# A nanobody against a GreA/GreB C-terminal domain protein

The target is the transcription elongation factor GreA/GreB C-terminal domain-containing protein from a Verrucomicrobiota bacterium.

Target sequence: MSRAFVREDVDPPERSGRKRSASGLPPGAVNYITARGAARLQAELAGSCAVGDKSERTTELKRILGSVKIVEPPDGSSKSVSFGATVSLRDPHDKTETHTIVGVDELDLEPDAVSWISPLGKALLASQLGDRITLEDGRTVKIVKIE

Starting nanobody (numbered sequentially along the chain): QVQLQESGGGLVQAGGSLRLSCAASGGTISDYNMAWFRQAPGKAREFAAGIVVIPNVTDYEDSVKGRFTISRDNAKNTMYLQMNSLKPEDTAVYYCAARVSDPFYPDWNDKNFAYWGKGTQVTVSS

Here is the predicted structure of the unmutated complex.
Amino acid sequence: MSRAFVREDVDPPERSGRKRSASGLPPGAVNYITARGAARLQAELAGSCAVGDKSERTTELKRILGSVKIVEPPDGSSKSVSFGATVSLRDPHDKTETHTIVGVDELDLEPDAVSWISPLGKALLASQLGDRITLEDGRTVKIVKIE
Amino acid sequence: QVQLQESGGGLVQAGGSLRLSCAASGGTISDYNMAWFRQAPGKAREFAAGIVVIPNVTDYEDSVKGRFTISRDNAKNTMYLQMNSLKPEDTAVYYCAARVSDPFYPDWNDKNFAYWGKGTQVTVSS
């Protein structure tokens, strides 16, 4: 069965233009991160500490790494889209695009990153291989690969 | 109201494997955070393994991590618990349980689960 990307009838409070907070999560939500993303942030922090950097970024890295729950890669046996998966989508014109579903604190670190709490991320996470979803641009796409 | 029925329990030697199934009816398992709890003789019921619906992440109690694998098949409306490298300490009644999903705040406290199976006995002999 196709799965549609749900349109919101009511826009969330104005949030465009403001800097994303370190978590960007609703209160009480778990701050998930992929193992790869965590390793990248750990390496960045280690490098900053080695040169004595005291910047806002270094402070933020310590806060993030103290708050995250690290998720190991999916074991590859499931047809369901999971956190950390890369999903290939095929549009009606046979063009393919990919999205990797990641935590909010690794969006800048991962190619084709999609936040797990975004509308697209939520729609993908509700889906299985072969499902169809409707993107916000109106295209109906099919999930053709989960890796 | 979702109804849950476990199967697959039994007697197995230490080091062996079992696969538990939790078949759901009257509701769709992808609408719920789902979990396996277990209760050993003389002990409180404890969380063993769970699936957070969004972001479709599994979670495990430390003593079973690496040995147990929870999964689901939405087309069959069934949750599974693959239990490998079983130990006598895994002897318990295993329950599947469900609650209405909270995609941002998983809660494995058994008091917050509304729907329960009747349980299936797993016995691991030395």
């Amino acid at each position: 069965m196709s799965r549609a990307f749900v349109r919101e009838d009511v826009d969330p409070p104005e949030r465009s233009g403001r800097k994303r907070s370190a978590s960007g999560l609703p209160p009480g939500a778990v701050n998930y991160i992929t193992a790869r993303g965590a390793a990248r942030l750990q390496a960045e922090l280690a490098g900053s500490c080695a040169v004595g950097d005291k910047s806002e970024r270094t402070t933020e890295l310590k806060r993030i790494l103290g708050s995250v729950k690290i998720v190991e890669p999916p074991d590859g046996s499931s047809k369901s889209v999971s956190f950390g998966a890369t999903v290939s989508l095929r549009d009606p014109h046979d063009k393919t695009e990919t999205h990797t579903i990641v935590g909010v604190d690794e969006l800048d670190l991962e190619p084709d990153a999609v936040s797990w709490i975004s509308p697209l991320g939520k729609a993908l996470l509700a889906s299985q291989l072969g499902d169809r979803i409707t993107l916000e641009d109106g295209r109906t796409v099919k999930i053709v690969k989960i890796e | 109201q979702v109804q849950l029925q476990e199967s697959g329990g039994g007697l197995v030697q230490a080091g062996g494997s079992l696969r538990l199934s939790c078949a759901a009816s009257g509701g769709t398992i992808s609408d719920y955070n789902m979990a396996w709890f277990r209760q050993a003789p003389g002990k409180a019921r404890e969380f063993a393994a769970g699936i957070v619906v969004i972001p479709n992440v599994t979670d495990y109690e430390d003593s079973v991590k690496g040995r147990f694998t929870i999964s689901r098949d939405n087309a069959k409306n069934t949750m599974y618990l693959q239990m490998n490298s079983l130990k006598p300490e895994d002897t318990a009644v295993y329950y599947c349980a469900a609650r209405v999903s909270d995609p941002f705040y998983p809660d494995w406290n058994d008091k917050n689960f509304a729907y329960w199976g009747k349980g299936t006995q797993v016995t691991v002999s030395s």

All structures and changes in binding described here are computed predictions, unconfirmed by experiment.

## CDR3 and the target loop around Gly28

Trial 1 puts arginine in place of the nanobody's Tyr105, which rests against target Gly28. The mutation is predicted to weaken binding. The variant cannot be placed reliably, but a flexible, charged chain may cover the backbone exposed at glycine less well than a flat ring. The starting design remains the reference, the best design so far.

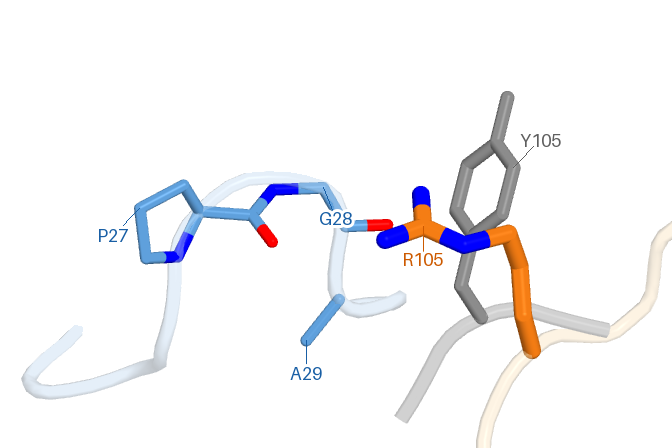
Arginine in place of Tyr105 near target Pro27, Gly28 and Ala29, laid onto the reference pose, with the old side chain gray, the new one orange and target residues blue. Dashes in these pictures mark polar contacts in a single prediction; the text counts only contacts that most of the models share.

Trial 2 combines methionine in place of Val52, methionine in place of Pro103 and leucine in place of Phe104. Val52 grazes target Tyr32, and Pro103 grazes target Trp116. Phe104 lies against target Pro26, Ala29 and Trp116 and shares a backbone hydrogen bond with Val30. Predicted binding is reduced, and the set is dropped. The pose is uncertain, though losing the well-seated ring is a plausible cost.

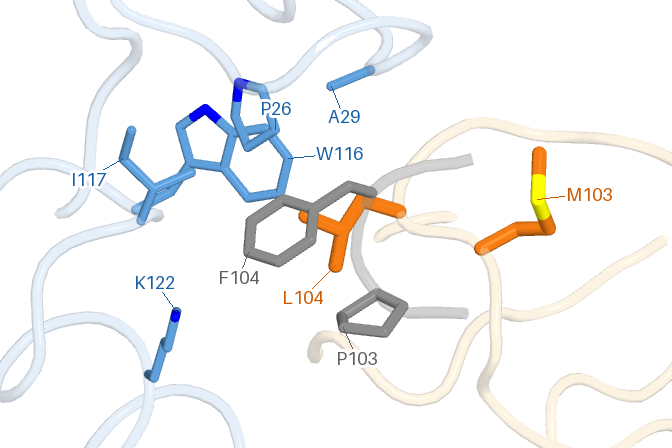
Leucine in place of Phe104 and methionine in place of Pro103, laid onto the reference pose near target Pro26, Ala29 and Trp116.

## The patch of Tyr32, Val71 and Phe83

Trial 3 brings phenylalanine in place of Val52, isoleucine in place of Val57 and asparagine in place of Tyr105. Val52 skims target Tyr32, Val57 sits on the target's hydrophobic patch of Tyr32, Val71 and Phe83, and Tyr105 covers target Gly28. This variant ranks lower and has no dependable pose. Crowding at 52 or the missing ring at 105 could be responsible.

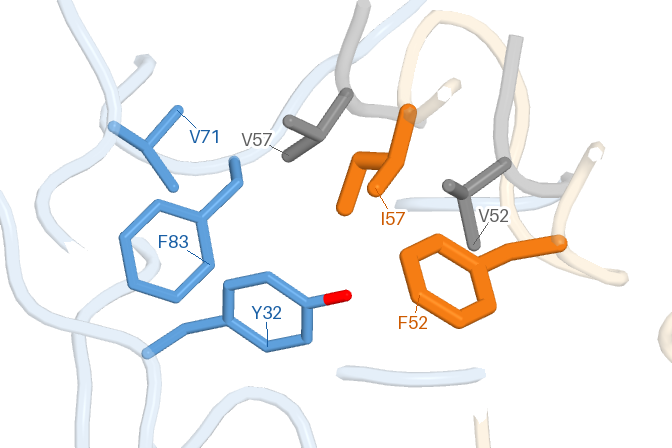
Isoleucine in place of Val57 and phenylalanine in place of Val52, with target Tyr32, Val71 and Phe83.

Trial 4 tests isoleucine in place of both Val52 and Val57, at the edge of that patch and on it, respectively. Predicted binding is essentially unchanged, so the reference stays. Each side chain gains one carbon and keeps its branched shape, a change that seems tolerated, although the contacts are uncertain.

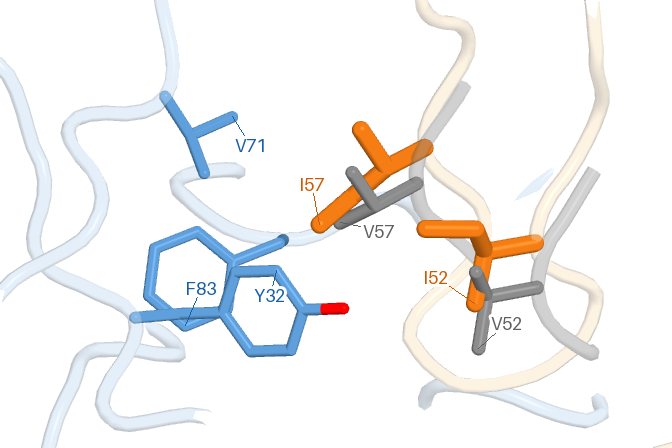
Isoleucine in place of Val52 and Val57, with target Tyr32, Val71 and Phe83.

Trial 5 pairs isoleucine in place of Val57, on the same patch, with phenylalanine in place of Tyr105, over target Gly28. The pair is expected to enhance affinity and becomes the reference. Ile57 keeps valine's partners, while Phe105 now meets target Tyr32 and Lys69. Elsewhere, the nanobody's Asp59 loses its salt bridge to Lys69, and its Phe104 leaves Pro26 and Ala29. Better nonpolar coverage around Tyr32 may outweigh these losses, but neither mutation is tested alone.

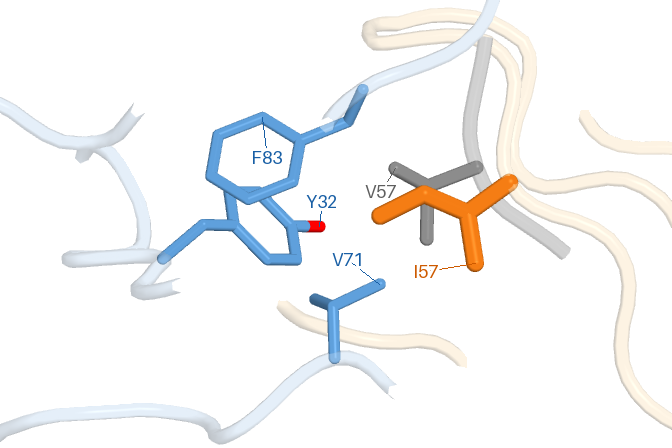
Isoleucine in place of Val57, with target Tyr32, Val71 and Phe83.

## The CDR2 tip and target Val81 to Phe83

Trial 6 introduces glutamine in place of Asn56 and isoleucine in place of Phe105. Asn56 hydrogen-bonds to the backbone of target Val81 and leans on Ser82, while Phe105 touches target Tyr32 and Lys69. The mutations are predicted to weaken binding greatly. No trustworthy pose emerges, but the longer amide may overshoot its backbone partner, and isoleucine lacks a ring's broad face.

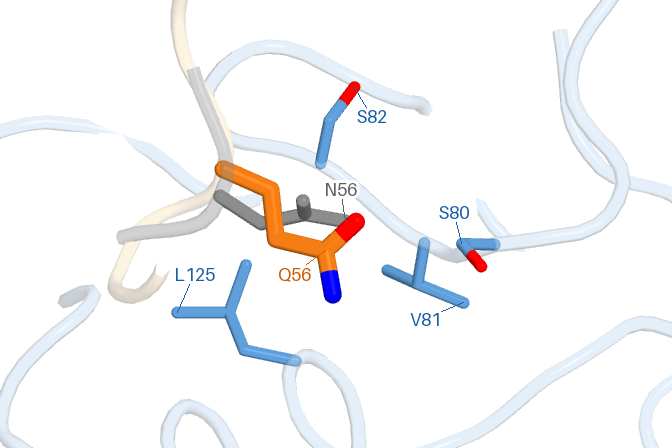
Glutamine in place of Asn56, with target Ser80, Val81, Ser82 and Leu125.

Trial 7 has threonine in place of Val52, at the fringe of target Tyr32, and leucine in place of Pro55. The proline nestles among target Tyr32, Phe83, Trp116 and Leu125 and makes a backbone hydrogen bond with Phe83. Predicted binding is sharply reduced, with the pose unresolved. Proline's compact ring probably both fits this hollow and holds the loop in shape, which leucine would struggle to do.

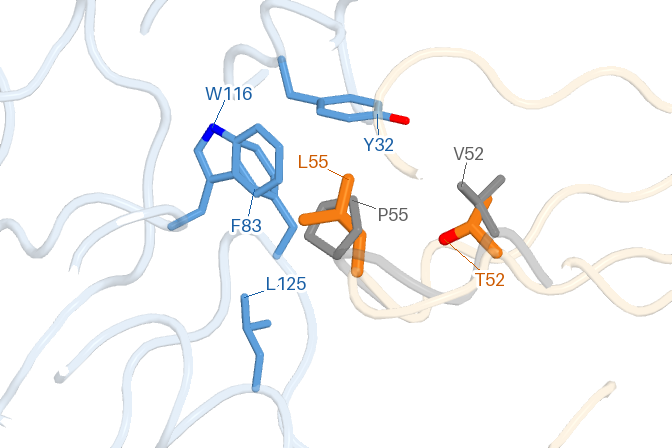
Leucine in place of Pro55 and threonine in place of Val52, laid onto the reference pose near target Tyr32, Phe83, Trp116 and Leu125.

Trial 8 uses tyrosine in place of Asn56, arginine in place of Ile57 and tyrosine in place of Phe105. The old residues meet the target at Val81 and Ser82, the hydrophobic patch, and Tyr32 and Lys69, respectively. The variant ranks far lower. Its placement is unclear, but a charge on a nonpolar patch and the loss of asparagine's hydrogen bond are both likely liabilities.

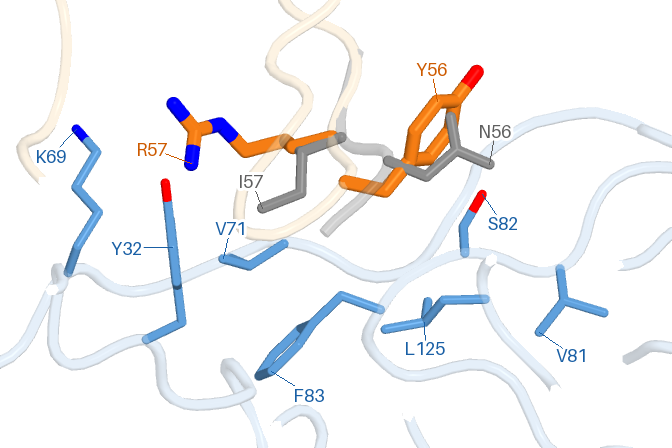
Tyrosine in place of Asn56 and arginine in place of Ile57, laid onto the reference pose near target Tyr32, Val71, Val81, Ser82 and Phe83.

Trial 9 sets tryptophan in place of Asn56, the partner of target Val81, and leucine in place of Ile57, on the patch. Together they are expected to reduce affinity substantially. Without a firm pose the cause is conjectural: tryptophan may be too bulky for this polar site, and leucine branches differently from isoleucine.

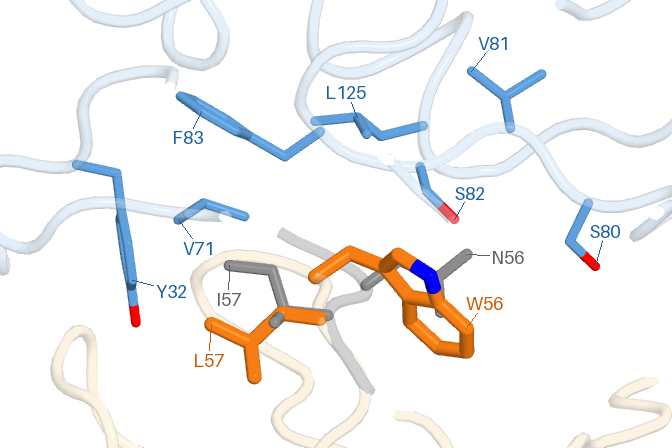
Tryptophan in place of Asn56 and leucine in place of Ile57, laid onto the reference pose near target Tyr32, Val71, Val81, Ser82 and Phe83.

Trial 10 again puts leucine in place of Ile57, now with asparagine in place of Phe105. Both original residues touch target Tyr32. The combination is predicted to diminish binding strongly and gives no settled pose. Position 57 may prefer branching next to the backbone, as in valine and isoleucine, but the small polar residue at 105 could equally explain the loss.

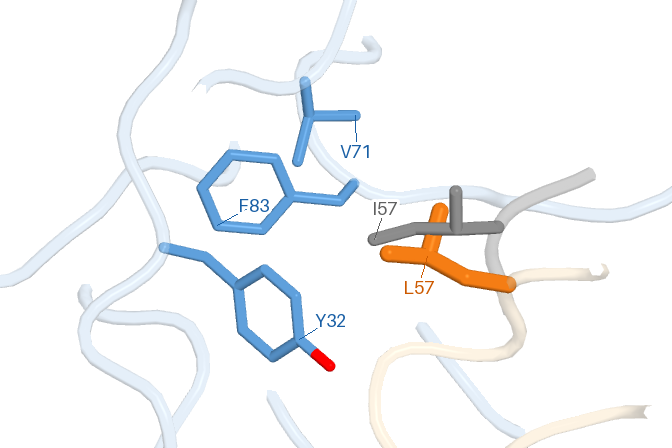
Leucine in place of Ile57, with target Tyr32, Val71 and Phe83.

Trial 11 combines phenylalanine in place of Val52, asparagine in place of Pro55 and tryptophan in place of Phe105. All three originals border target Tyr32, with Pro55 also filling the hollow beside Phe83. A large drop in affinity is expected. The geometry is uncertain, but a polar amide seems ill suited to the hollow, and the bigger rings may crowd Tyr32.

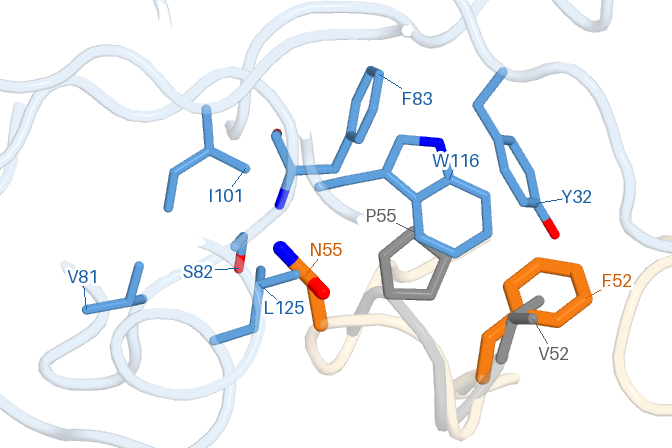
Asparagine in place of Pro55 and phenylalanine in place of Val52, laid onto the reference pose near target Tyr32, Phe83, Trp116 and Leu125.

Trial 12 places tryptophan in place of Ile54, which brushes target Tyr32 and Trp116, and isoleucine in place of Pro55, in the hollow. This variant ranks much lower and cannot be positioned with confidence. Like trials 7 and 11, it removes the proline, so it says little about tryptophan itself.

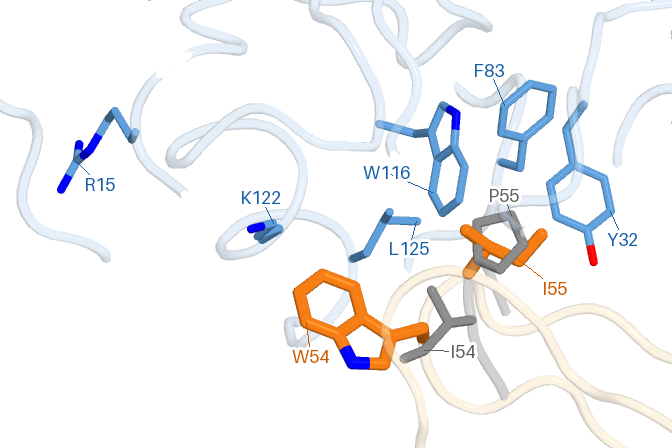
Isoleucine in place of Pro55 and tryptophan in place of Ile54, with target Tyr32, Phe83, Trp116, Lys122 and Leu125.

Trial 13 tries valine in place of Asn56, beside target Val81 and Ser82, and tyrosine in place of Pro103, which lightly touches target Gly28, Ala29 and Val30. Predicted binding is greatly reduced. The pose is doubtful, but valine's side chain cannot hydrogen-bond, which may contribute. The reference is still the design from trial 5.

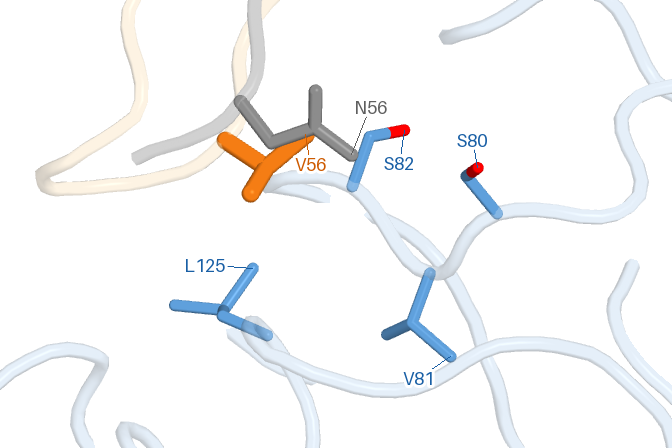
Valine in place of Asn56, with target Ser80, Val81, Ser82 and Leu125.

## Between the Gly28 loop and Trp116

Trial 14 has valine in place of Phe104, now only skimming target Gly28 and Val30, and asparagine in place of Phe105, against target Tyr32 and Lys69. The pair is predicted to diminish binding and is set aside. No reliable pose results, though removing adjacent rings probably leaves CDR3 less surface to offer.

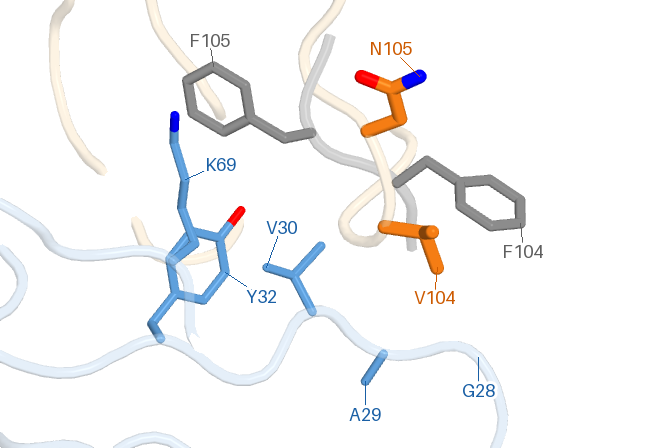
Valine in place of Phe104 and asparagine in place of Phe105, laid onto the reference pose near target Gly28, Val30, Tyr32 and Lys69.

Trial 15 introduces tyrosine in place of both Ile54 and Phe104. The isoleucine makes only glancing contact with target Tyr32 and Trp116, as does the phenylalanine with target Gly28 and Val30. The mutations are predicted to strengthen binding greatly, and both enter the reference. Tyr54 hydrogen-bonds to the backbone of target Trp116 and lies against Trp116, Lys122 and Leu125. Tyr104 settles on target Pro27 and Gly28, while Phe105 gives up Tyr32 and Lys69. A ring tipped with a hydroxyl seems well matched to a site offering nonpolar surface and a backbone partner, although the two tyrosines' contributions cannot be separated.

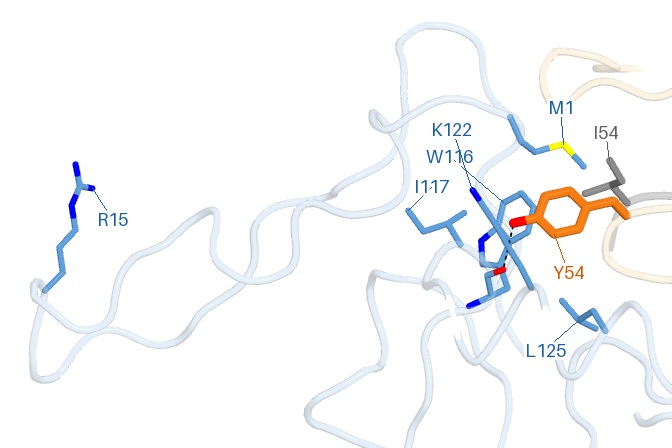
Tyrosine in place of Ile54, with target Trp116, Ile117, Lys122 and Leu125.

Trial 16 tests only isoleucine in place of Val52, which just reaches target Tyr32. Predicted binding is improved, and the mutation is kept. Ile52 now sits properly against the Tyr32 ring, its extra carbon apparently closing a small gap. The same mutation brought no evident gain in trial 4, so its value may depend on the surrounding residues.

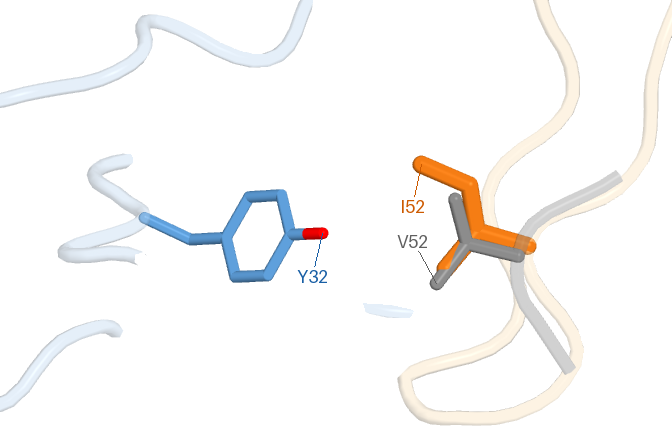
Isoleucine in place of Val52, with target Tyr32.

Trial 17 puts isoleucine in place of Tyr54, valine in place of Ile57 and phenylalanine in place of Tyr104. In the reference, these positions engage the target's Trp116 site, its hydrophobic patch, and Gly28 and Ala29, respectively. The variant ranks far lower, with no secure pose. Restoring these starting residues removes Tyr54's hydrogen bond and probably some packing, consistent with trials 5 and 15.

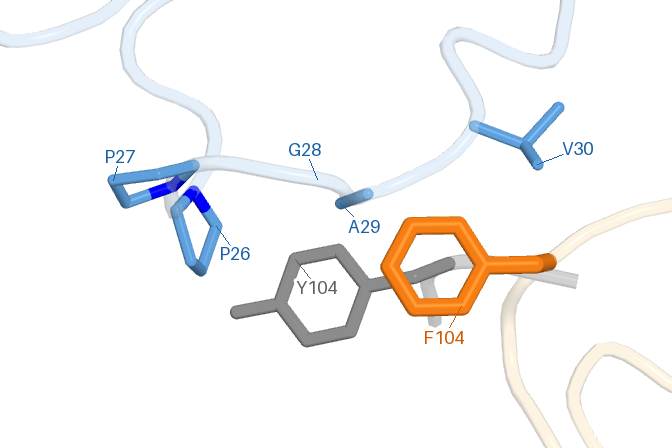
Phenylalanine in place of Tyr104, with target Pro26 through Val30.

Trial 18 combines threonine in place of Val100, leucine in place of Pro103 and tyrosine in place of Pro106. Pro103 now shares a backbone hydrogen bond with target Val30, while the other two make no lasting target contact. The set is predicted to boost binding and is adopted. Leu103 keeps that bond and reaches target Pro26, Ala29 and Trp116, the surface Phe104 covered at the start. Tyr106 rests on target Val30, and Thr100 stays out of contact. The added nonpolar packing probably helps, though no single mutation can be credited.

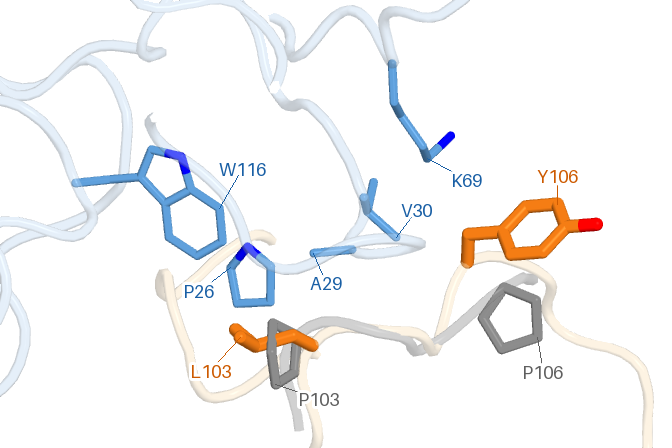
Leucine in place of Pro103 and tyrosine in place of Pro106, with target Pro26, Ala29, Val30, Lys69 and Trp116.

## What the target asks of a binder

The best design overall comes from trial 18. It ranks far higher than the start, and its interface is modelled with confidence.

Final nanobody: QVQLQESGGGLVQAGGSLRLSCAASGGTISDYNMAWFRQAPGKAREFAAGIIVYPNITDYEDSVKGRFTISRDNAKNTMYLQMNSLKPEDTAVYYCAARTSDLYFYDWNDKNFAYWGKGTQVTVSS

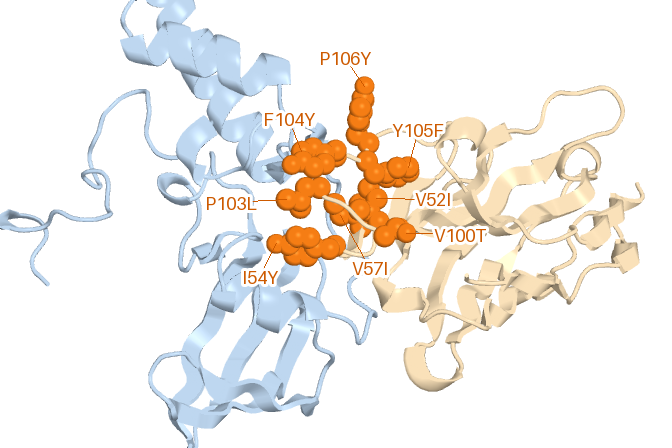
The final complex, with the target pale blue, the nanobody pale orange and side chains that differ from the start as orange spheres.

The predictions favor a largely nonpolar interface secured by hydrogen bonds to the target's backbone. In CDR2, that means branched hydrophobic residues at 52 and 57, best met by isoleucine, against target Tyr32 and, for 57, Val71 and Phe83. They also favor tyrosine at 54 for the target's Trp116 site, proline at 55 in the hollow beside Phe83, and a short amide, asparagine, at 56 for the backbone of Val81.

In CDR3, the favored arrangement has leucine at 103 over target Pro26, Ala29 and Trp116, with its backbone bonded to Val30. Tyrosines at 104 and 106 cover target Gly28 and Ala29, and Val30, respectively. Phe105 is retained without a steady contact in the final model, and the salt bridge from the nanobody's Asp59 appears dispensable.

The predictions disfavor replacing Pro55 or Asn56, putting arginine or leucine at 57 or a bulky ring at 52, and removing the aromatic rings at 104 and 105. Most of these cautions rest on combined mutations with uncertain poses, so they are less firm for any one position.